Designing a minibinder for a UmuDC operon-like protein

A lone tryptophan sits in a loop of the binding site on the target, a bacterial UmuDC operon-like protein. The binder is a 65-residue minibinder. All structures and outcomes here are computed, and only experiments could confirm them.

Target sequence: MQQCRLYNGDLLVVDSAEKPRHGDIVVASVQGEFTVKRLLLTPRLTLQPMNASWSPIYPDPDELDIFGVVTHIIHRPREMY

Starting binder: SIEELMEEAAEEAEEIIKELLGEDVDIEIDPHLIVYDIDDGGTLLMIEARIKSSPSRRIYVILIQ

The predicted pose of the binder on its target:
């Protein structure tokens, strides 16, 4: 299930008006820490790391505060600036 | 420098948001530097945009460092 990687130099566009759905990449707070993870709703609520070397988080719904959904990822070559 | 990066990212964020929402959208840009742990530590630059026609809506453009 590790499908999307984030690279240094990427720009993420995040929209607070989008309702989170299964498979979305979200910006959220868990245990007071800001994080970017893939949201899985089935079979259980899961925040899946963008980097496969880290373990998934299985938060309680009351502990998860989603700020917005990543709607675009802009991969930039080194000389885009 | 961090200041130059913030300015460049803010300009790019405004261009991106106008491309996505329309050139005539009225937005206010507020760049933030946030220490942030995507999978194990790092620093993010977050550009917050407020959309005047939809005051509860925020668009963020986040630069991955």
């Amino acid at each position: 299930m590790q499908q999307c990687r984030l690279y240094n130099g990427d720009l993420l566009v995040v929209d607070s008006a989008e309702k989170p759905r299964h498979g979305d990449i979200v910006v959220a707070s868990v245990q007071g820490e800001f994080t970017v993870k893939r949201l899985l709703l089935t079979p259980r609520l899961t925040l899946q790391p963008m980097n496969a070397s880290w373990s998934p988080i299985y938060p309680d719904p009351d502990e998860l505060d989603i700020f917005g959904v990543v709607t675009h990822i802009i991969h930039r070559p080194r000389e885009m600036y | 420098s961090i200041e130059e990066l913030m300015e460049e990212a803010a300009e790019e964020a405004e261009e991106i948001i106008k491309e996505l929402l329309g050139e005539d959208v009225d937005i206010e840009i507020d760049p933030h530097l946030i220490v942030y742990d995507i999978d194990d530590g790092g620093t993010l630059l977050m550009i917050e945009a407020r959309i005047k026609s939809s005051p509860s809506r925020r668009i963020y453009v986040i630069l991955i460092q």

Each step makes two swaps in the baseline, the best binder so far. They carry forward only if the result becomes the new baseline.

Step 1. Q: What do Ile62→Pro and Ile64→Leu, both in binder strand 4, do? A: They are predicted to destabilize the complex greatly. The isoleucines form backbone hydrogen bonds with target Gly9, Asp10 and Leu12; after the swaps, these vanish and the binder shifts. Proline lacks a backbone NH, so it probably disrupts the strand pairing.

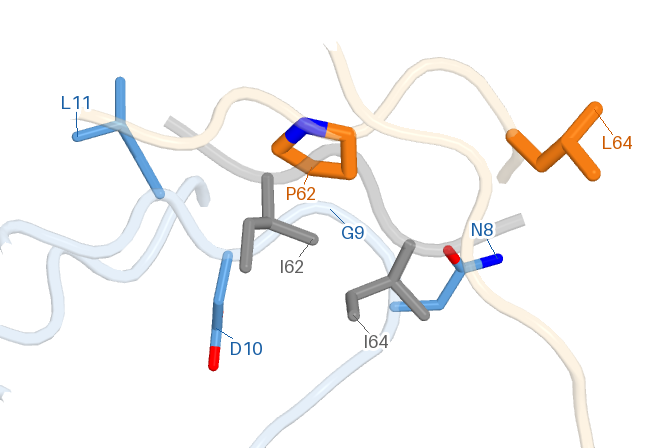
Ile62→Pro and Ile64→Leu near target Asn8 to Leu11, with the old binder overlaid on the new pose (old side chains gray, new orange, target blue). Here and below, any dashes link polar atoms that lie close in one sampled model; a bond that most other predictions lack is treated as absent in the text.

Step 2. Q: How do Leu20→Ile in helix 1 and Tyr36→Phe in strand 2 fare? A: Predicted stability is about unchanged, so the baseline stays. Ile20 covers target Val13 and His72 as leucine does. Phe36 keeps target Phe34 but gives up Thr35 and Val36, apparently at little cost.

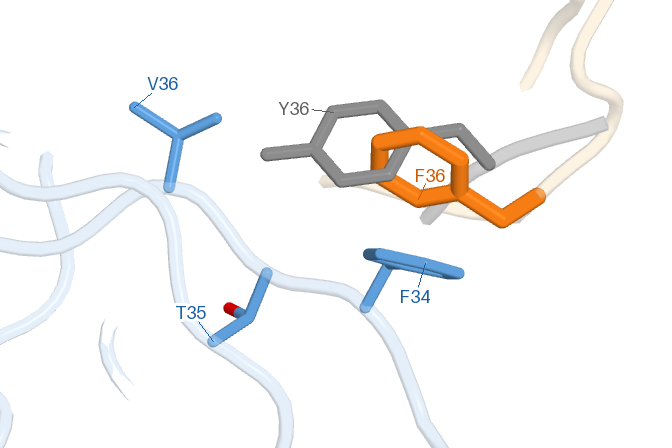
Tyr36→Phe beside target Phe34, Thr35 and Val36.

Step 3. Q: What follows from Ile62→Pro with Leu63→Lys in strand 4? A: Binding is far less likely, by the model, which cannot place the binder reliably. In the baseline, Ile62 bonds to the backbone of target Leu12, and Leu63 rests against target Gly9 and Leu11. Proline is again the likely culprit.

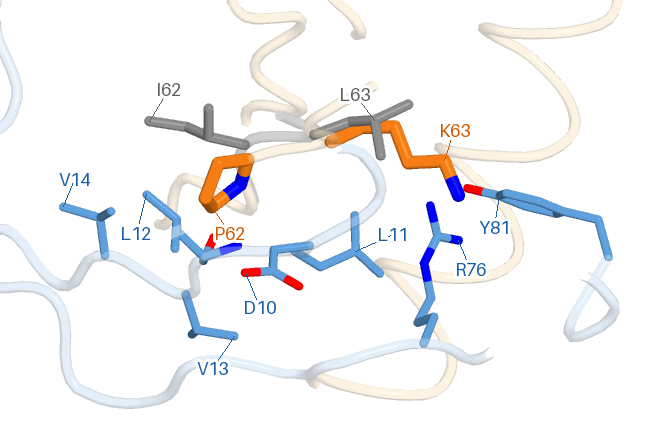
Ile62→Pro and Leu63→Lys overlaid on the earlier pose, near target Asp10 to Val14.

Step 4. Q: What about Met46→Phe in strand 3 and Ile59→Lys in strand 4? A: Strong destabilization is predicted. Phe46 gains contact with target Phe34 and Phe67, and Lys59 adds a salt bridge to target Asp15. However, binder Arg57 loses its own bridge to Asp15, and binder Asp39 leaves target Asn51. The two positive side chains may compete for one aspartate.

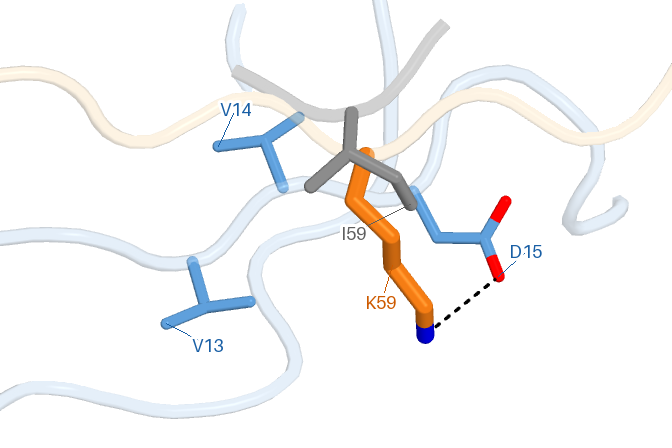
Ile59→Lys beside target Val13, Val14 and Asp15.

Step 5. Q: How does Tyr36→Phe fare alongside Ile64→Leu? A: The design is about as likely to bind, by the model, and is set aside. Leu64 trades target Tyr7 and Asn8 for Leu6 but keeps its backbone bonds, while Phe36 stays against target Phe34 and Val36. This points to proline as the trouble in step 1.

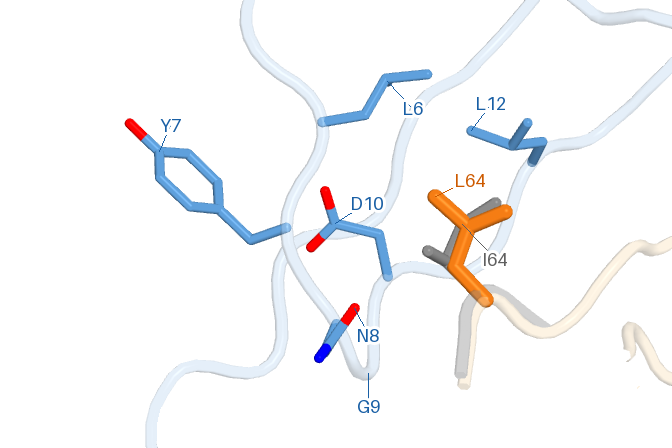
Ile64→Leu among target Leu6 to Asp10 and Leu12.

Step 6. Q: What do Ala9→Leu in helix 1 and Leu44→Ala in strand 3 do? A: They are predicted to stabilize the complex, and both enter the baseline. Leu9 newly grazes target Leu11, position 44 has no lasting target contact either way, and some packing elsewhere is lost. The contacts do not explain the gain.

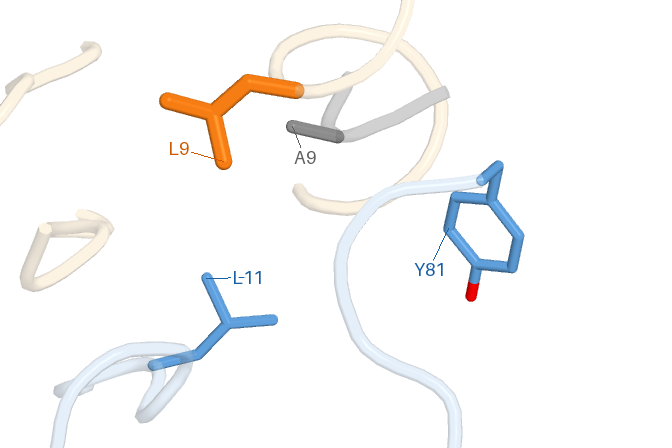
Ala9→Leu near target Leu11 and Tyr81.

Step 7. Q: What follows from Leu9→Val with Gln65→Leu, at the end of strand 4? A: Computed stability holds level, and neither swap is kept. Position 9 brushes target Tyr81 instead of Leu11, while position 65 still only skims target Asn8. Both seem peripheral to the interface.

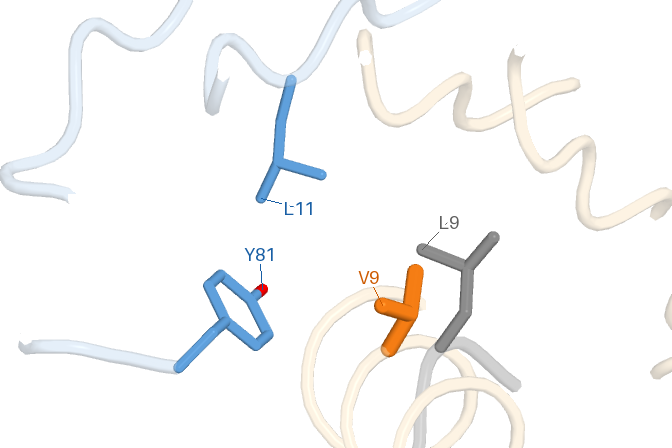
Leu9→Val near target Leu11 and Tyr81.

Step 8. Q: How do Tyr60→Phe and Ile62→Lys in strand 4 fare? A: By the model, the variant is much less likely to bind, and no reliable arrangement emerges. In the baseline, Tyr60 pairs with target Val14, and Ile62 lies against target Leu12 and Val27. Burying a charge in that greasy patch is probably costlier than losing a hydroxyl.

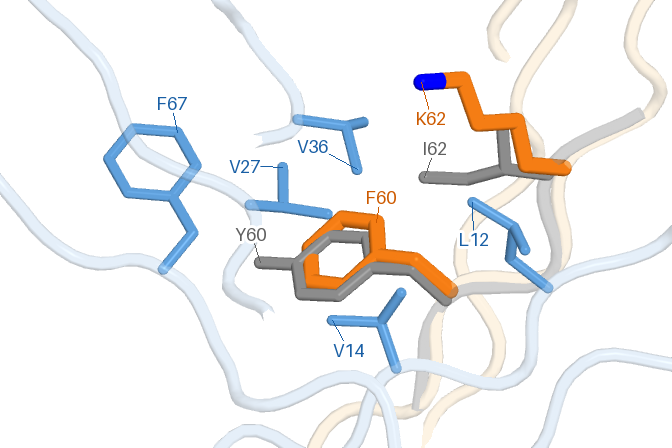
Tyr60→Phe and Ile62→Lys with target Leu12, Val14, Val27, Val36 and Phe67.

Step 9. Q: What about Tyr36→Trp with Ile62→Leu? A: The prediction hardly moves, and the baseline stands. Trp36 reaches target Val36 as well as Phe34. Leu62 loses side-chain packing but keeps the backbone bond to target Leu12, suggesting that a similar aliphatic residue is tolerated.

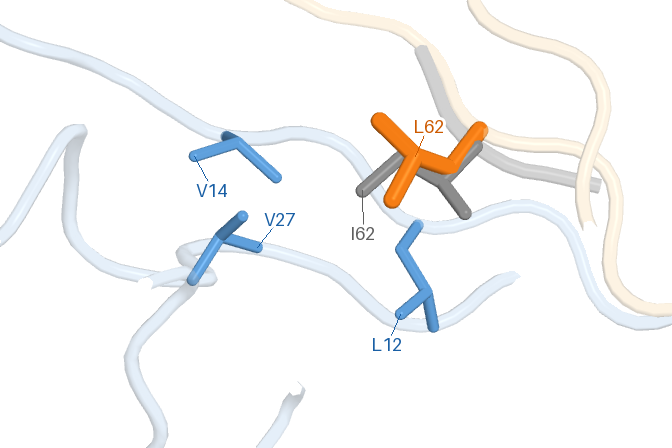
Ile62→Leu beside target Leu12, Val14 and Val27.

Step 10. Q: What do Arg57→Pro and Arg58→Tyr, in the loop before strand 4, do? A: They make binding far less likely, by the model, leaving no trustworthy placement. In the baseline, Arg57 forms a salt bridge with target Asp15, and Arg58 hydrogen-bonds through its backbone to target Ser16. Lost charge and a stiffer loop could both contribute.

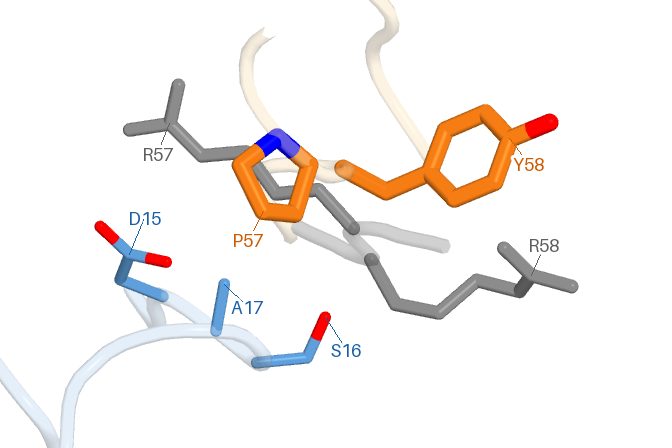
Arg57→Pro and Arg58→Tyr with target Asp15, Ser16 and Ala17.

Step 11. Q: How does Arg57→Leu fare with Gln65→Met? A: The complex is predicted to be greatly destabilized. Leu57 touches target Asp15 but cannot pair with its charge, and Met65 loses a faint contact with target Asn8. The binder shifts, pulling its Leu20 off target Val13 and His72, so the bridge may help position it.

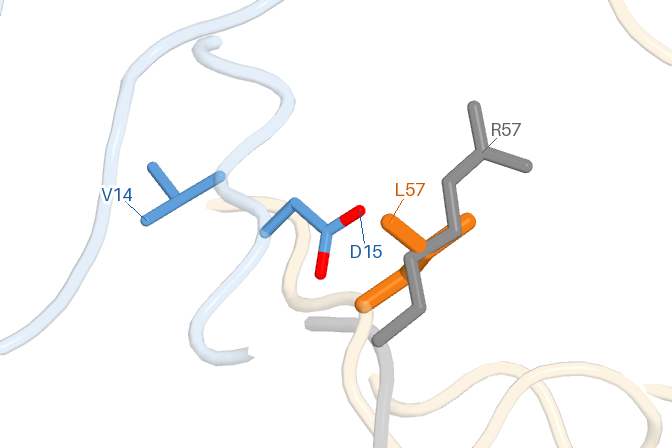
Arg57→Leu near target Val14 and Asp15, with the old binder overlaid on the new pose.

Step 12. Q: What follows from the loop swaps Asp40→Leu and Arg57→Ser? A: The design is less likely to bind, by the model. Position 40 moves from target Trp54 to Leu6, while the short Ser57 merely brushes target Ser16 and Ala17. The missing bridge to target Asp15 is again a plausible cause.

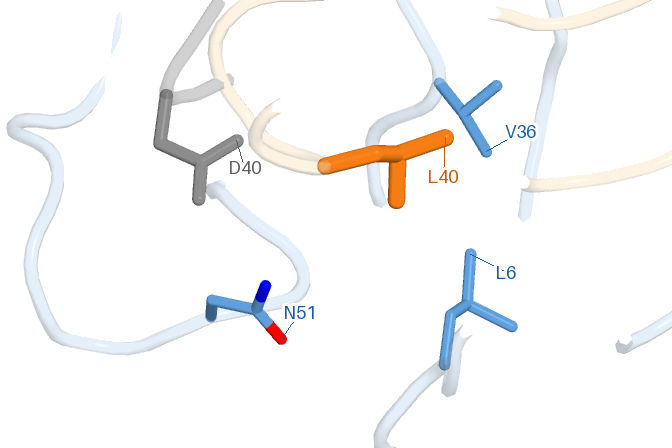
Asp40→Leu near target Leu6, Val36 and Asn51, with the old binder overlaid on the new pose.

Step 13. Q: What about Tyr36→Phe with Leu63→Lys? A: Stabilization is predicted, and both swaps join the baseline. Phe36 extends its packing from target Phe34 to Thr35 and Val36, and Lys63 keeps target Leu11 but leaves Gly9. Binder Ile34 also gains contact with target Phe34. Earlier pairs containing Phe36 are neutral, which hints at Lys63 or the combination, but neither swap is isolated.

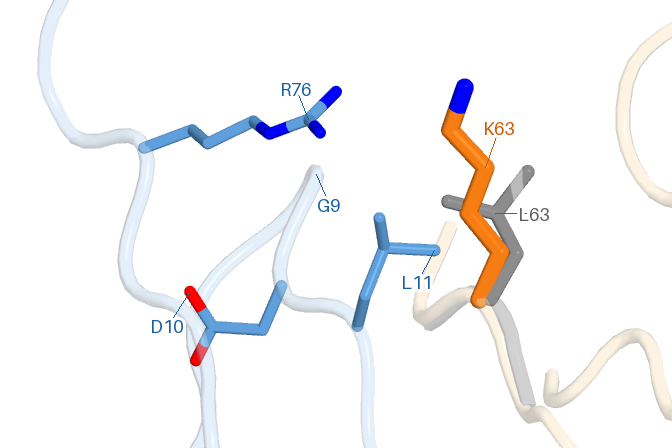
Leu63→Lys near target Gly9, Asp10, Leu11 and Arg76.

Step 14. Q: What do Leu20→Val in helix 1 and Asp39→Leu in strand 2 do? A: Modelled stability is much the same, so neither is kept. Val20 retains target His72 but loses Val13. Leu39 gives up a salt bridge to target Lys37 and hydrogen bonds to target Met50 and Asn51. Those polar bonds may barely repay the cost of shedding water.

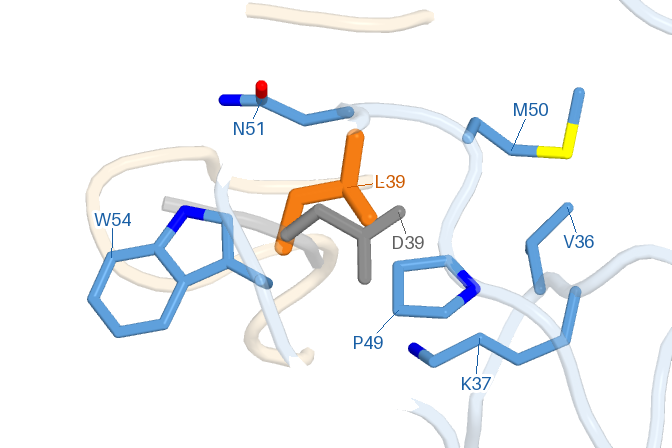
Asp39→Leu near target Lys37, Pro49, Met50, Asn51 and Trp54.

Step 15. Q: How do Glu12→Met in helix 1 and Ile64→Val fare? A: Binding is about equally likely, by the model, and the baseline stays. Met12 forfeits a seemingly dispensable salt bridge to target Arg76. The smaller Val64 loses target Leu6 and Leu12 but preserves its backbone bonds to Gly9 and Asp10.

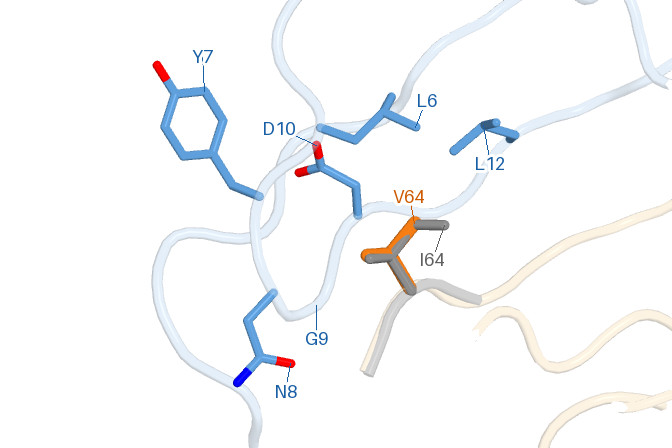
Ile64→Val among target Leu6 to Asp10 and Leu12.

Step 16. Q: What follows from Phe36→Leu with Ile62→Tyr? A: The pair is predicted to destabilize the complex severely. Leu36 keeps the same partners, and Tyr62 adds packing against target Leu12, while binder Ile16 and Met46 lose target Leu11 and Phe34, respectively. Tyrosine may be too bulky here, though the contacts do not clearly explain so large a drop.

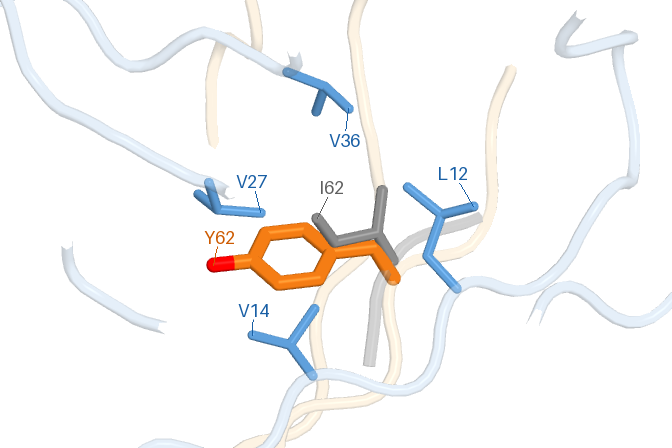
Ile62→Tyr among target Leu12, Val14, Val27 and Val36.

Step 17. Q: What about Met46→Phe with Ile62→Met? A: The model finds binding less likely. Phe46 touches target Val27 as well as Phe34, and Met62 exchanges target Val14 for Leu12 and Val36. As in step 4, Phe46 coincides with binder Asp39 leaving target Asn51, so the ring may disturb the fit, although Met62 could also contribute.

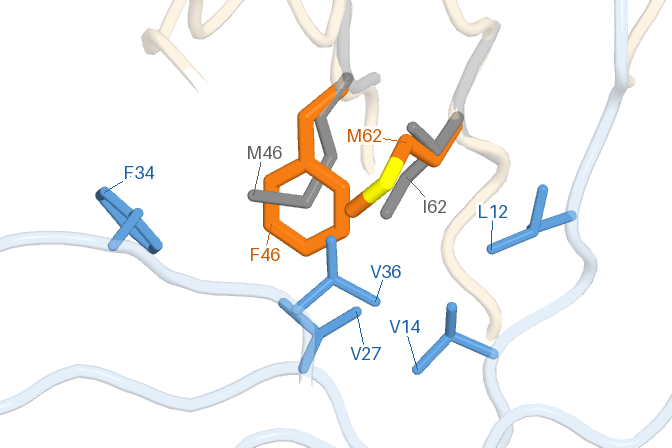
Met46→Phe and Ile62→Met among target Leu12, Val14, Val27, Phe34 and Val36.

Step 18. Q: What do Asp39→Asn and Arg57→Asp do? A: A large destabilization is predicted. The salt bridges to target Lys37 and Asp15 both disappear, leaving only glancing contacts at these positions. Since step 14 tolerates losing Asp39, the likelier cause is replacing Arg57 with a negative charge near target Asp15.

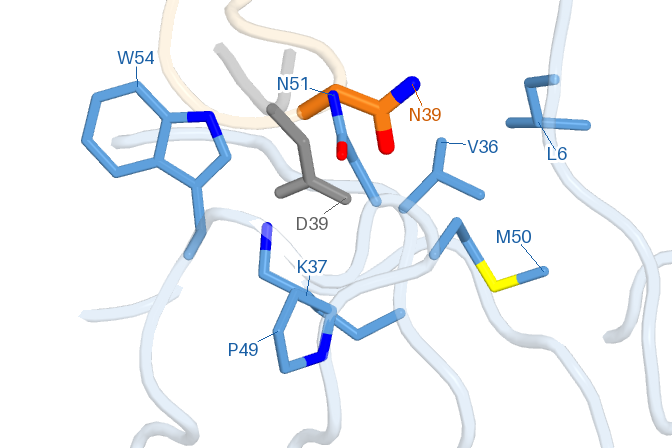
Asp39→Asn near target Lys37, Met50, Asn51 and Trp54.

The best design overall comes from step 13 and carries Ala9→Leu, Tyr36→Phe, Leu44→Ala and Leu63→Lys. By the model, it is far more likely to bind than the start, and its interface is predicted with confidence.

Final binder: SIEELMEELAEEAEEIIKELLGEDVDIEIDPHLIVFDIDDGGTALMIEARIKSSPSRRIYVIKIQ

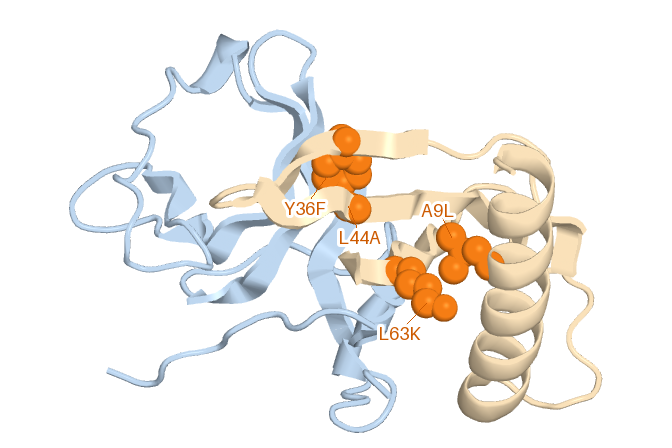
The final complex, with the target pale blue, the binder pale orange and side chains that differ from the start as orange spheres.

The predictions favor a binder whose strand 4 and preceding loop pair with the target from Gly9 to Ser16, through the backbone of binder positions 58, 60, 62 and 64. They favor isoleucine or leucine at 62, facing target Leu12, Val14 and Val27, and arginine at 57, opposite target Asp15. Around this core, an aromatic residue at binder position 36 suits target Phe34, and branched aliphatic residues suit binder positions 20 and 64. The salt bridges from binder Glu12 and Asp39 appear optional.

Because swaps come in pairs, individual blame is inferred. Still, the predictions argue against proline, lysine, tyrosine or methionine at binder position 62, against replacing Arg57, and more tentatively against phenylalanine at 46 or a competing positive charge at 59.